A minibinder against a Lachnospiraceae DUF3168 domain-containing protein

Target sequence: MTKELSIEKIKKELIDKISNNSDILEYFENYLQGEEYHKHCLKEYGMKYIKDNFIFANDMSMSDNGNFISVEVNEEEGTSLDGIKMYYRVIIMVTLEDYKDIDTISVLLGKIATELYPDRFSYKNTVYYHKNRKQPARVIKFTVG

Starting binder: SLSDEEYGALAFEVSLAAVATNSEEEKARLKKILYQIFKKISPESTKAIVERRLEKAGDNKRVKRGLYFAAGLAALAQ

This is the structural model for those sequences.
């Protein structure tokens, strides 16, 4: 199945897949049991609460938020055998207040990326330290196009 | 005295400050202020104010975080 790629389409496909992944949702549901106001918001707003507060379709690298998954997509110009070609650089970041879960969620995010874009290349999964945080983030980068 | 809408606007500003701070001490202090404000607003008004503001927020994630924080604390205070 051939699809035209775009920044908006890649973001939507990734966010939809992430937001519907049962293991990722289970993590946030369990995390939200830790404080009463989270429990009330989850009861009242359901999955919208998780999507609105923890899953973002934009650059969050400068955010002070200690608990999110984000998807950023940028166009990049590259050179191929046929001249100049446009590629899409995808950056998925995850940071969680429970540091032990970052690696588990990062693996799930990598599987999602590979399932959606089996022809992706220049794949990296690295640790990133936020400026004002005590705990690291995982950053998955890859290119499609 | 202030109307429910005026208290709601104040609660929202305090909630924005609370979600923006990295200081656990400051966040705790702002939560206490929010509890006091929400004791002065009826539960019905609070729900209406939050829902209206969430609808107007669109894709503004900072505003939404503040509104959800306020809504959750209001449920606890009321």
């Amino acid at each position: 199945m051939t699809k035209e790629l775009s920044i908006e389409k890649i973001k939507k496909e990734l966010i939809d897949k992430i937001s519907n992944n049962s293991d990722i949702l289970e993590y946030f549901e369990n995390y939200l049991q830790g404080e009463e106001y989270h429990k009330h918001c989850l009861k009242e707003y359901g999955m919208k609460y998780i999507k609105d507060n923890f899953i973002f379709a934009n650059d969050m690298s400068m955010s002070d938020n200690g608990n999110f998954i984000s998807v950023e997509v940028n166009e990049e110009e590259g050179t191929s055998l046929d001249g100049i070609k446009m590629y899409y650089r995808v950056i998925i970041m995850v940071t969680l207040e429970d540091y032990k879960d970052i690696d588990t969620i990062s693996v799930l995010l990598g599987k999602i990326a590979t399932e959606l874009y089996p022809d992706r290349f220049s794949y990296k999964n690295t640790v990133y330290y936020h400026k004002n945080r005590k705990q690291p983030a995982r950053v998955i980068k890859f290119t499609v196009g | 005295s202030l109307s429910d809408e005026e208290y709601g606007a104040l609660a929202f500003e305090v909630s924005l400050a609370a979600v923006a701070t990295n200081s656990e001490e400051e966040k705790a202090r702002l939560k206490k202020i929010l509890y006091q404000i929400f004791k002065k607003i009826s539960p019905e008004s609070t729900k209406a104010i939050v829902e209206r503001r969430l609808e107007k927020a669109g894709d503004n994630k900072r505003v939404k975080r503040g509104l959800y924080f306020a809504a959750g604390l209001a449920a606890l205070a009321q």

Nothing here was measured: all structures and all effects on binding are predictions.

Step 1. K31Q likely made the binder neither tighter nor looser than the starting design, which remained the current lead. Position 31, on the binder's second helix, had no steady contact with the target as either lysine or glutamine, so there was presumably little to gain or lose.

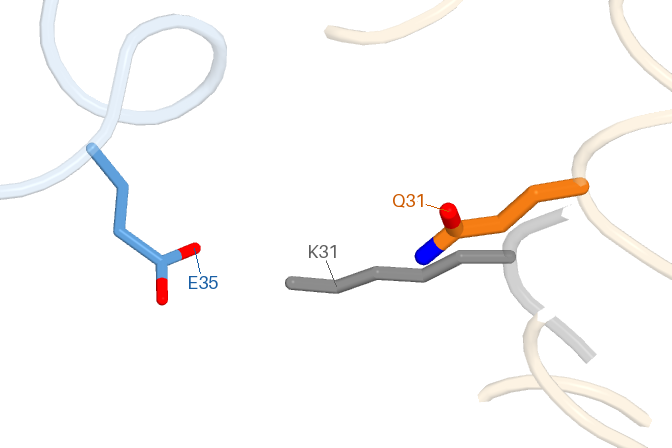
K31Q near target Glu35, with the old side chain gray, the new one orange and the target blue. Throughout, dashed lines are the polar contacts of just the one model drawn; a bond that most other predictions lack is treated as absent in the text.

Step 2. The binder bearing Y68L was predicted to stick far worse than the current lead. Tyr68, on its fourth helix, had nestled among target Tyr45, Tyr49, Asp52 and Asn53 and hydrogen-bonded to Asp52. Leucine offers neither the ring nor the hydroxyl, and the variant could not be placed reliably on the target.

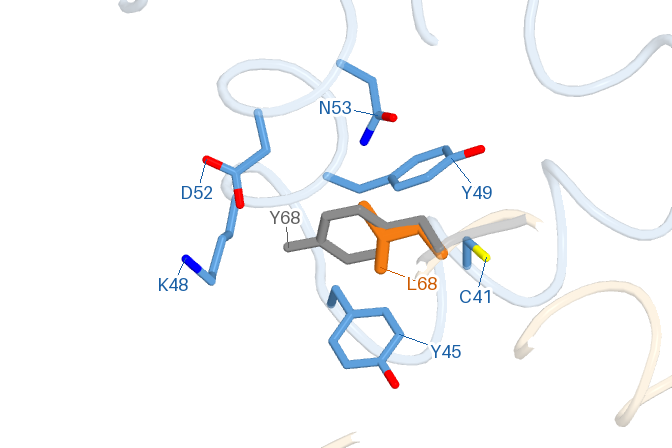
Y68L laid onto the earlier design's pose, with target Tyr45, Tyr49, Asp52 and Asn53.

Step 3. With A75V, the modelled interface was weaker than the current lead's. Alanine and valine at this fourth-helix position both rested against target His40. The extra bulk found no new partner, and a branched side chain may have fitted the spot, or the helix, less comfortably.

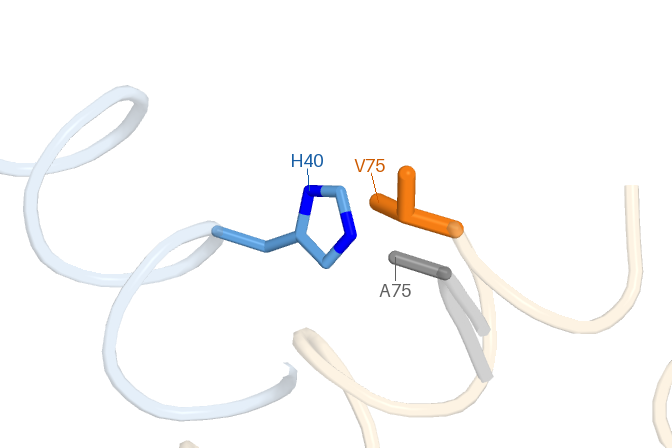
A75V beside target His40.

Step 4. With L54R and Y68L in place, the binder was expected to bind far worse, and the pair was dropped. The binder's Leu54, on the third helix, had leaned on target Tyr45, as had its Tyr68. No dependable complex emerged. Since Y68L had been very damaging alone, the arginine's own effect could not be read.

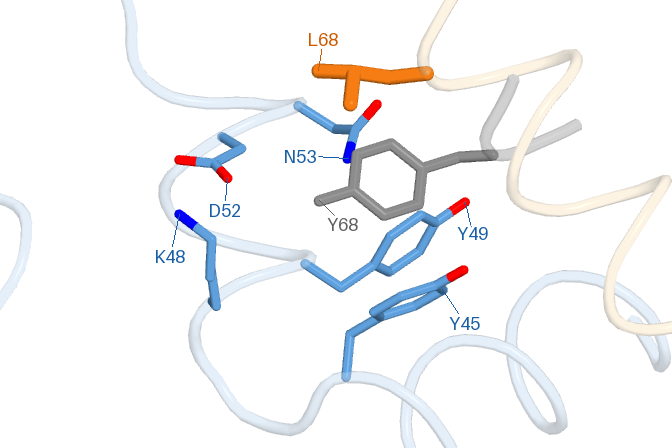
Y68L, one of the two mutations, with target Tyr45, Tyr49, Asp52 and Asn53.

Step 5. Grafting Y68F onto the current lead loosened its predicted grip and left the binding mode uncertain. Phenylalanine keeps the ring but lacks the hydroxyl that bonded to target Asp52. The loss was smaller than with leucine, suggesting that ring and hydroxyl each contributed.

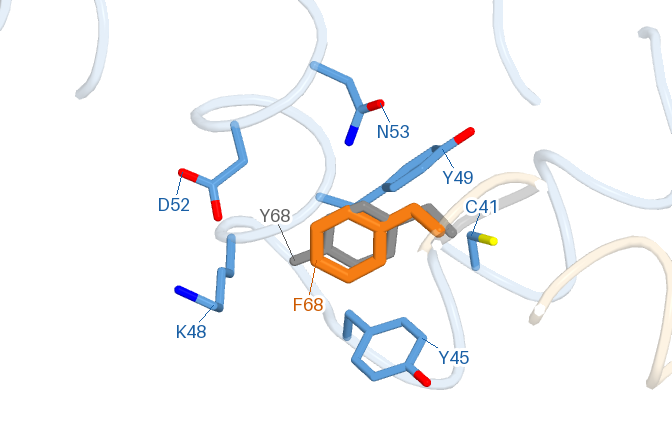
Y68F among target Tyr45, Tyr49 and Asp52.

Step 6. For computed binding, L54A was severely detrimental. Alanine trims away most of the side chain that had lain against target Tyr45, and the binder no longer had a well-defined placement. That hydrophobic contact probably mattered more than its modest appearance suggested.

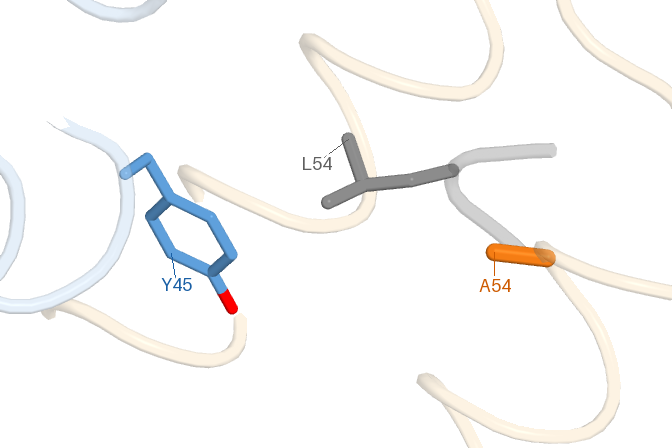
L54A next to target Tyr45.

Step 7. Y68N likely made a far looser binder than the current lead, without a trustworthy bound arrangement. Asparagine can donate a hydrogen bond, but it is probably too short to reach target Asp52 as tyrosine did, and it has no ring to set against target Tyr45 and Tyr49.

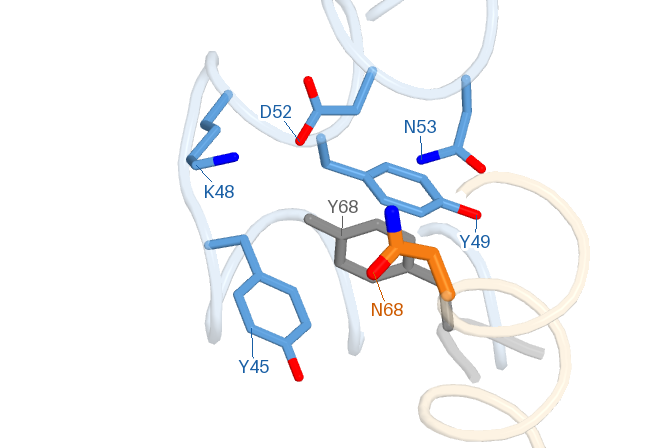
Y68N with target Tyr45, Tyr49 and Asp52.

Step 8. The binder bearing L76I was predicted to stick better, and it became the current lead. Near the end of the fourth helix, isoleucine touched the same target residues as leucine had: Glu36, Tyr37 and His40. The contacts did not explain the gain, though the isomer's shape may have suited this surface better.

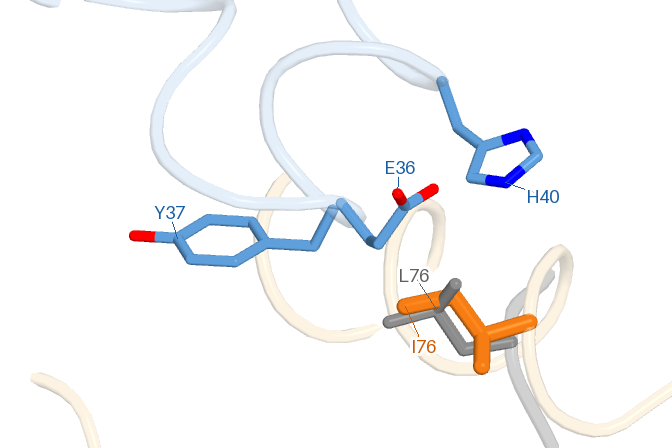
L76I against target Glu36, Tyr37 and His40.

Step 9. With Y68W, the modelled interface was far weaker than the current lead's, and the docking became unreliable. In the lead, the binder's Tyr68 lay among target Cys41, Tyr45, Tyr49 and Asp52, still bonded to the aspartate. Tryptophan is aromatic and a donor too, but its larger ring and differently placed NH apparently could not reproduce that fit.

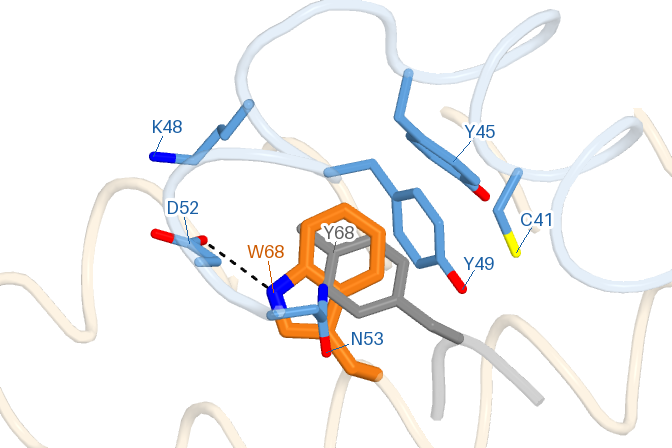
Y68W among target Cys41, Tyr45, Tyr49 and Asp52.

Step 10. With F69Q and G72I together, the binder was expected to bind far worse, and no credible complex formed. On the fourth helix, Phe69 had rested on target Tyr37, while Gly72 only grazed target Tyr37, His40 and Cys41. An isoleucine there might well collide with the target, but this step could not separate the two mutations.

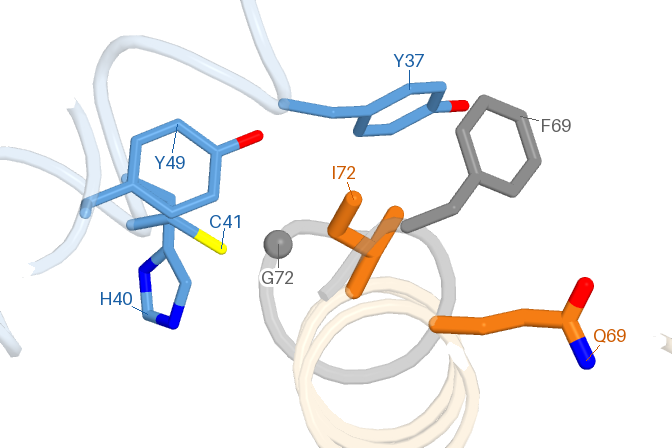
F69Q and G72I facing target Tyr37, His40 and Cys41.

Step 11. Grafting K61Y onto the current lead improved its predicted grip, and the mutation was kept. The binder's Lys61, early in the fourth helix, had touched target Phe56 and hydrogen-bonded to target Asn58. Tyrosine gave up that bond but lay against both Phe56 and Met60, a hydrophobic loop patch that plausibly prefers a ring. Elsewhere, the backbone of binder Thr21 bonded to target Asn65, binder Arg62 formed a salt bridge with target Asp64, and binder Arg65 bonded to the backbone of target Asn53. Binder Lys64 also lost its like-charge approach to target Lys48.

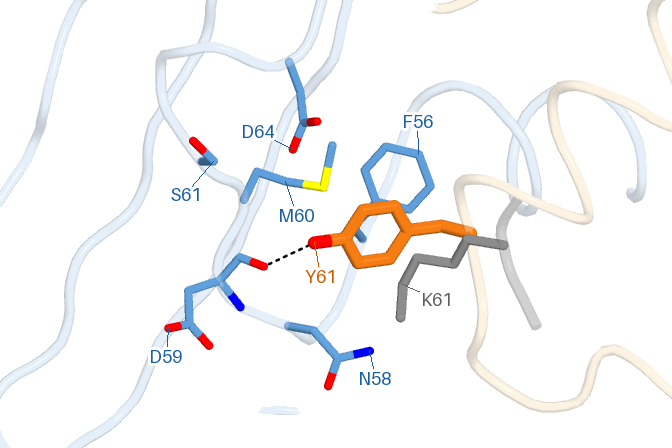
K61Y with target Phe56, Asn58 and Met60.

Step 12. For computed binding, K27V with Y61F was about neutral, and the current lead stood. The binder's position 27, on the second helix, had no lasting target contact before or after. Its Phe61 stayed on target Phe56 and traded Met60 for Met62, while its Lys31 gained a salt bridge to target Glu35. The ring at 61 seemed to matter more than the hydroxyl, although compensation could not be excluded.

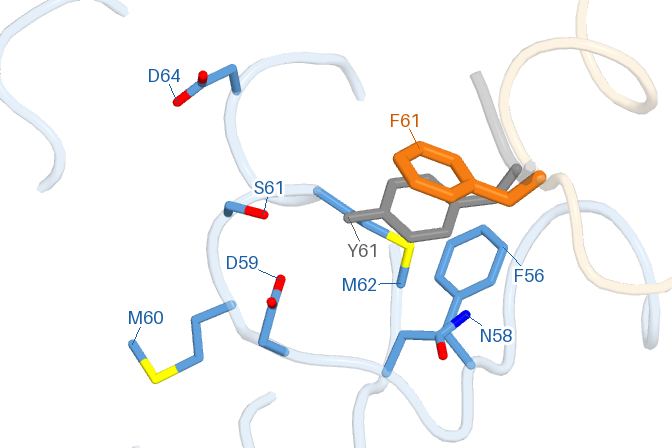
Y61F with target Phe56, Met60 and Met62.

Step 13. G72R likely made a far looser binder than the current lead, one with no convincing position on the target. The binder's glycine had just brushed target Tyr37, His40 and Cys41. Its sparse contacts probably marked a close approach of the helix, with no room for an arginine.

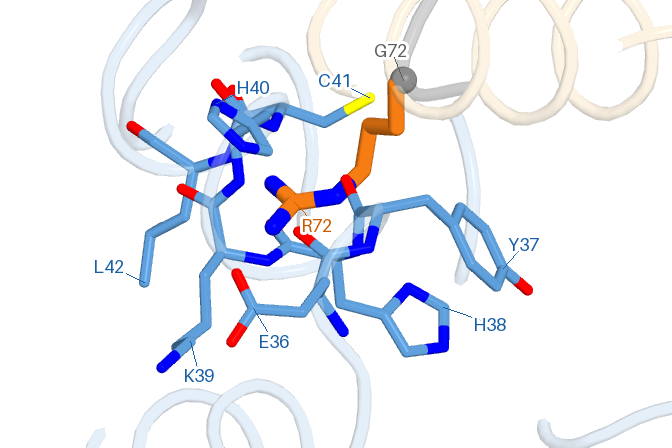
G72R laid onto the earlier design's pose, with target Tyr37, His40 and Cys41.

Step 14. The binder bearing V19A and Y61F was predicted to stick worse than the current lead. Its Phe61 kept the contacts with target Phe56 and Met60, but on the first helix Ala19 lost valine's light touch on target Asn65. Bonds from binder Thr21 and Arg65 to that asparagine also went, as did the bridge from binder Arg62 to target Asp64. Step 12 made V19A the likelier cause, though neither mutation was tested alone.

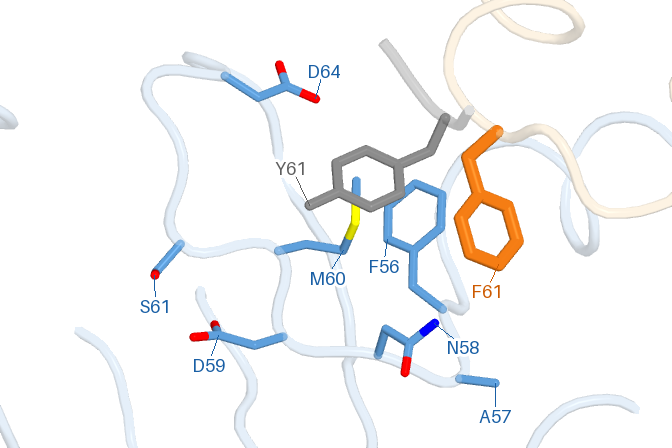
Y61F, one of the two mutations, with target Phe56 and Met60.

Step 15. With K47P, the modelled interface was weaker than the current lead's. The binder's Lys47, on the third helix, had formed a salt bridge with target Glu44, whereas proline made no steady contact and may have distorted the helix. Binder Thr21 also lost its bond to target Asn65. Relief of the like-charge pairing between binder Glu51 and target Glu44 did not make up the difference.

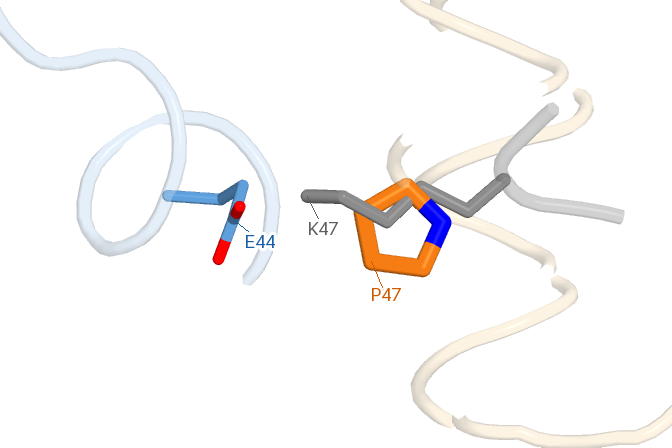
K47P near target Glu44.

Step 16. With L54N in place, the binder was expected to bind worse than the current lead. Asparagine left target Tyr45 and only skimmed target Lys48 and Asp52, while binder Lys64 again came close to the like-charged Lys48. Together with the alanine result, this suggested that position 54 needed a sizeable nonpolar side chain.

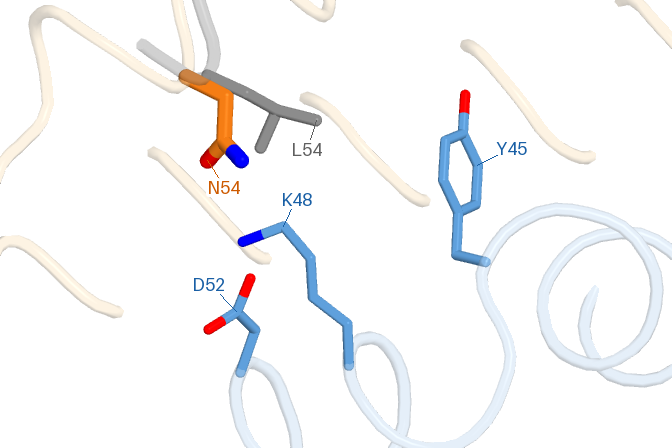
L54N with target Tyr45, Lys48 and Asp52.

Step 17. Grafting G72L onto the current lead greatly loosened its predicted grip and left its placement in doubt. Uncharged leucine fared as badly as arginine opposite target Tyr37, His40 and Cys41, pointing to bulk as the problem. The same crowding could have accounted for step 10.

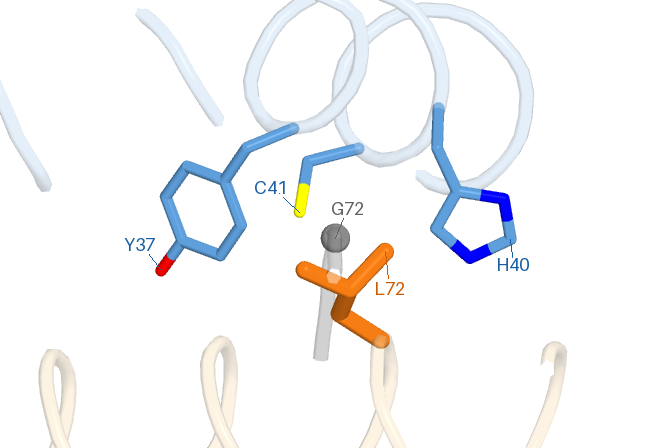
G72L facing target Tyr37, His40 and Cys41.

Step 18. For computed binding, F69K was beneficial, and it joined the current lead. Lysine lay against target Tyr37 as phenylalanine had, perhaps using its aliphatic stem or a cation–π interaction. The third helix also resettled: binder Lys47 exchanged its salt bridge with target Glu44 for a bond to that residue's backbone, and both it and binder Val50 met target Tyr45. Binder Glu51 no longer crowded Glu44, though binder Thr21 lost its bond to target Asn65. The gain may have owed as much to these shifts as to the lysine's own contact.

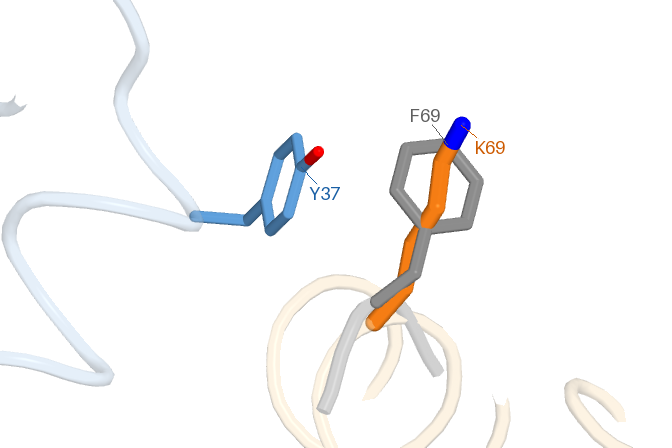
F69K against target Tyr37.

Step 19. S42R with R62K likely made a tighter binder, which became the current lead. The binder's loop position 42 had no steady target contact either way, and on the fourth helix Lys62 lost the salt bridge that arginine had made to target Asp64. Binder Arg65 gained a hydrogen bond to target Asn65, but binder Tyr61 lost one to Asp64, and binder Lys64 neared target Lys48 again. These contacts gave no clear reason for the gain, and neither mutation could be credited alone.

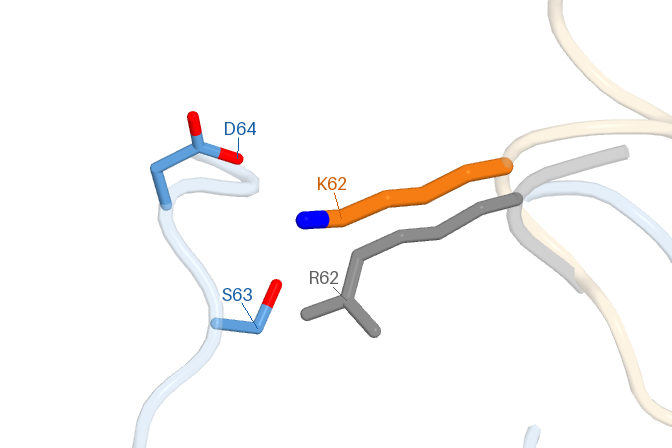
R62K, one of the two mutations, near target Ser63 and Asp64.

That design was the best of the run. Carrying S42R, K61Y, R62K, F69K and L76I, it had a confidently modelled interface and was predicted to bind far better than the starting binder.

Final binder: SLSDEEYGALAFEVSLAAVATNSEEEKARLKKILYQIFKKIRPESTKAIVERRLEKAGDNYKVKRGLYKAAGLAAIAQ

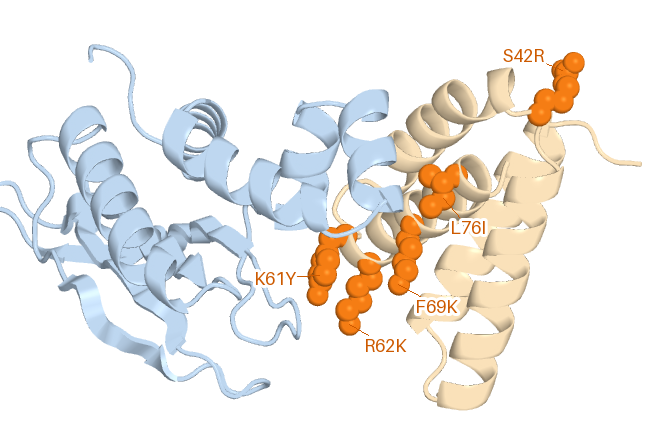
The final complex, with the target pale blue, the binder pale orange and the side chains that differ from the start as orange spheres.

Against this target, the predictions favored an interface carried by the binder's fourth helix and supported by its third. Position 68 needed tyrosine, with its ring among target Cys41, Tyr45 and Tyr49 and its hydroxyl on Asp52, which also paired with binder Lys64. An aromatic ring at 61 suited target Phe56 and Met60. Lysine was preferred to phenylalanine at 69, against target Tyr37, and isoleucine to leucine at 76, against target Glu36, Tyr37 and His40. On the third helix, the models favored leucine at 54, which ended up against target Lys48, and lysine at 47, beside target Glu44 and Tyr45.

The predictions argued against replacing Tyr68 even with another aromatic, putting a small or polar residue at 54, or introducing proline at 47. They also favored keeping the binder's Gly72 and Ala75 small, probably because the helix runs too close to the target around His40 to accept more bulk.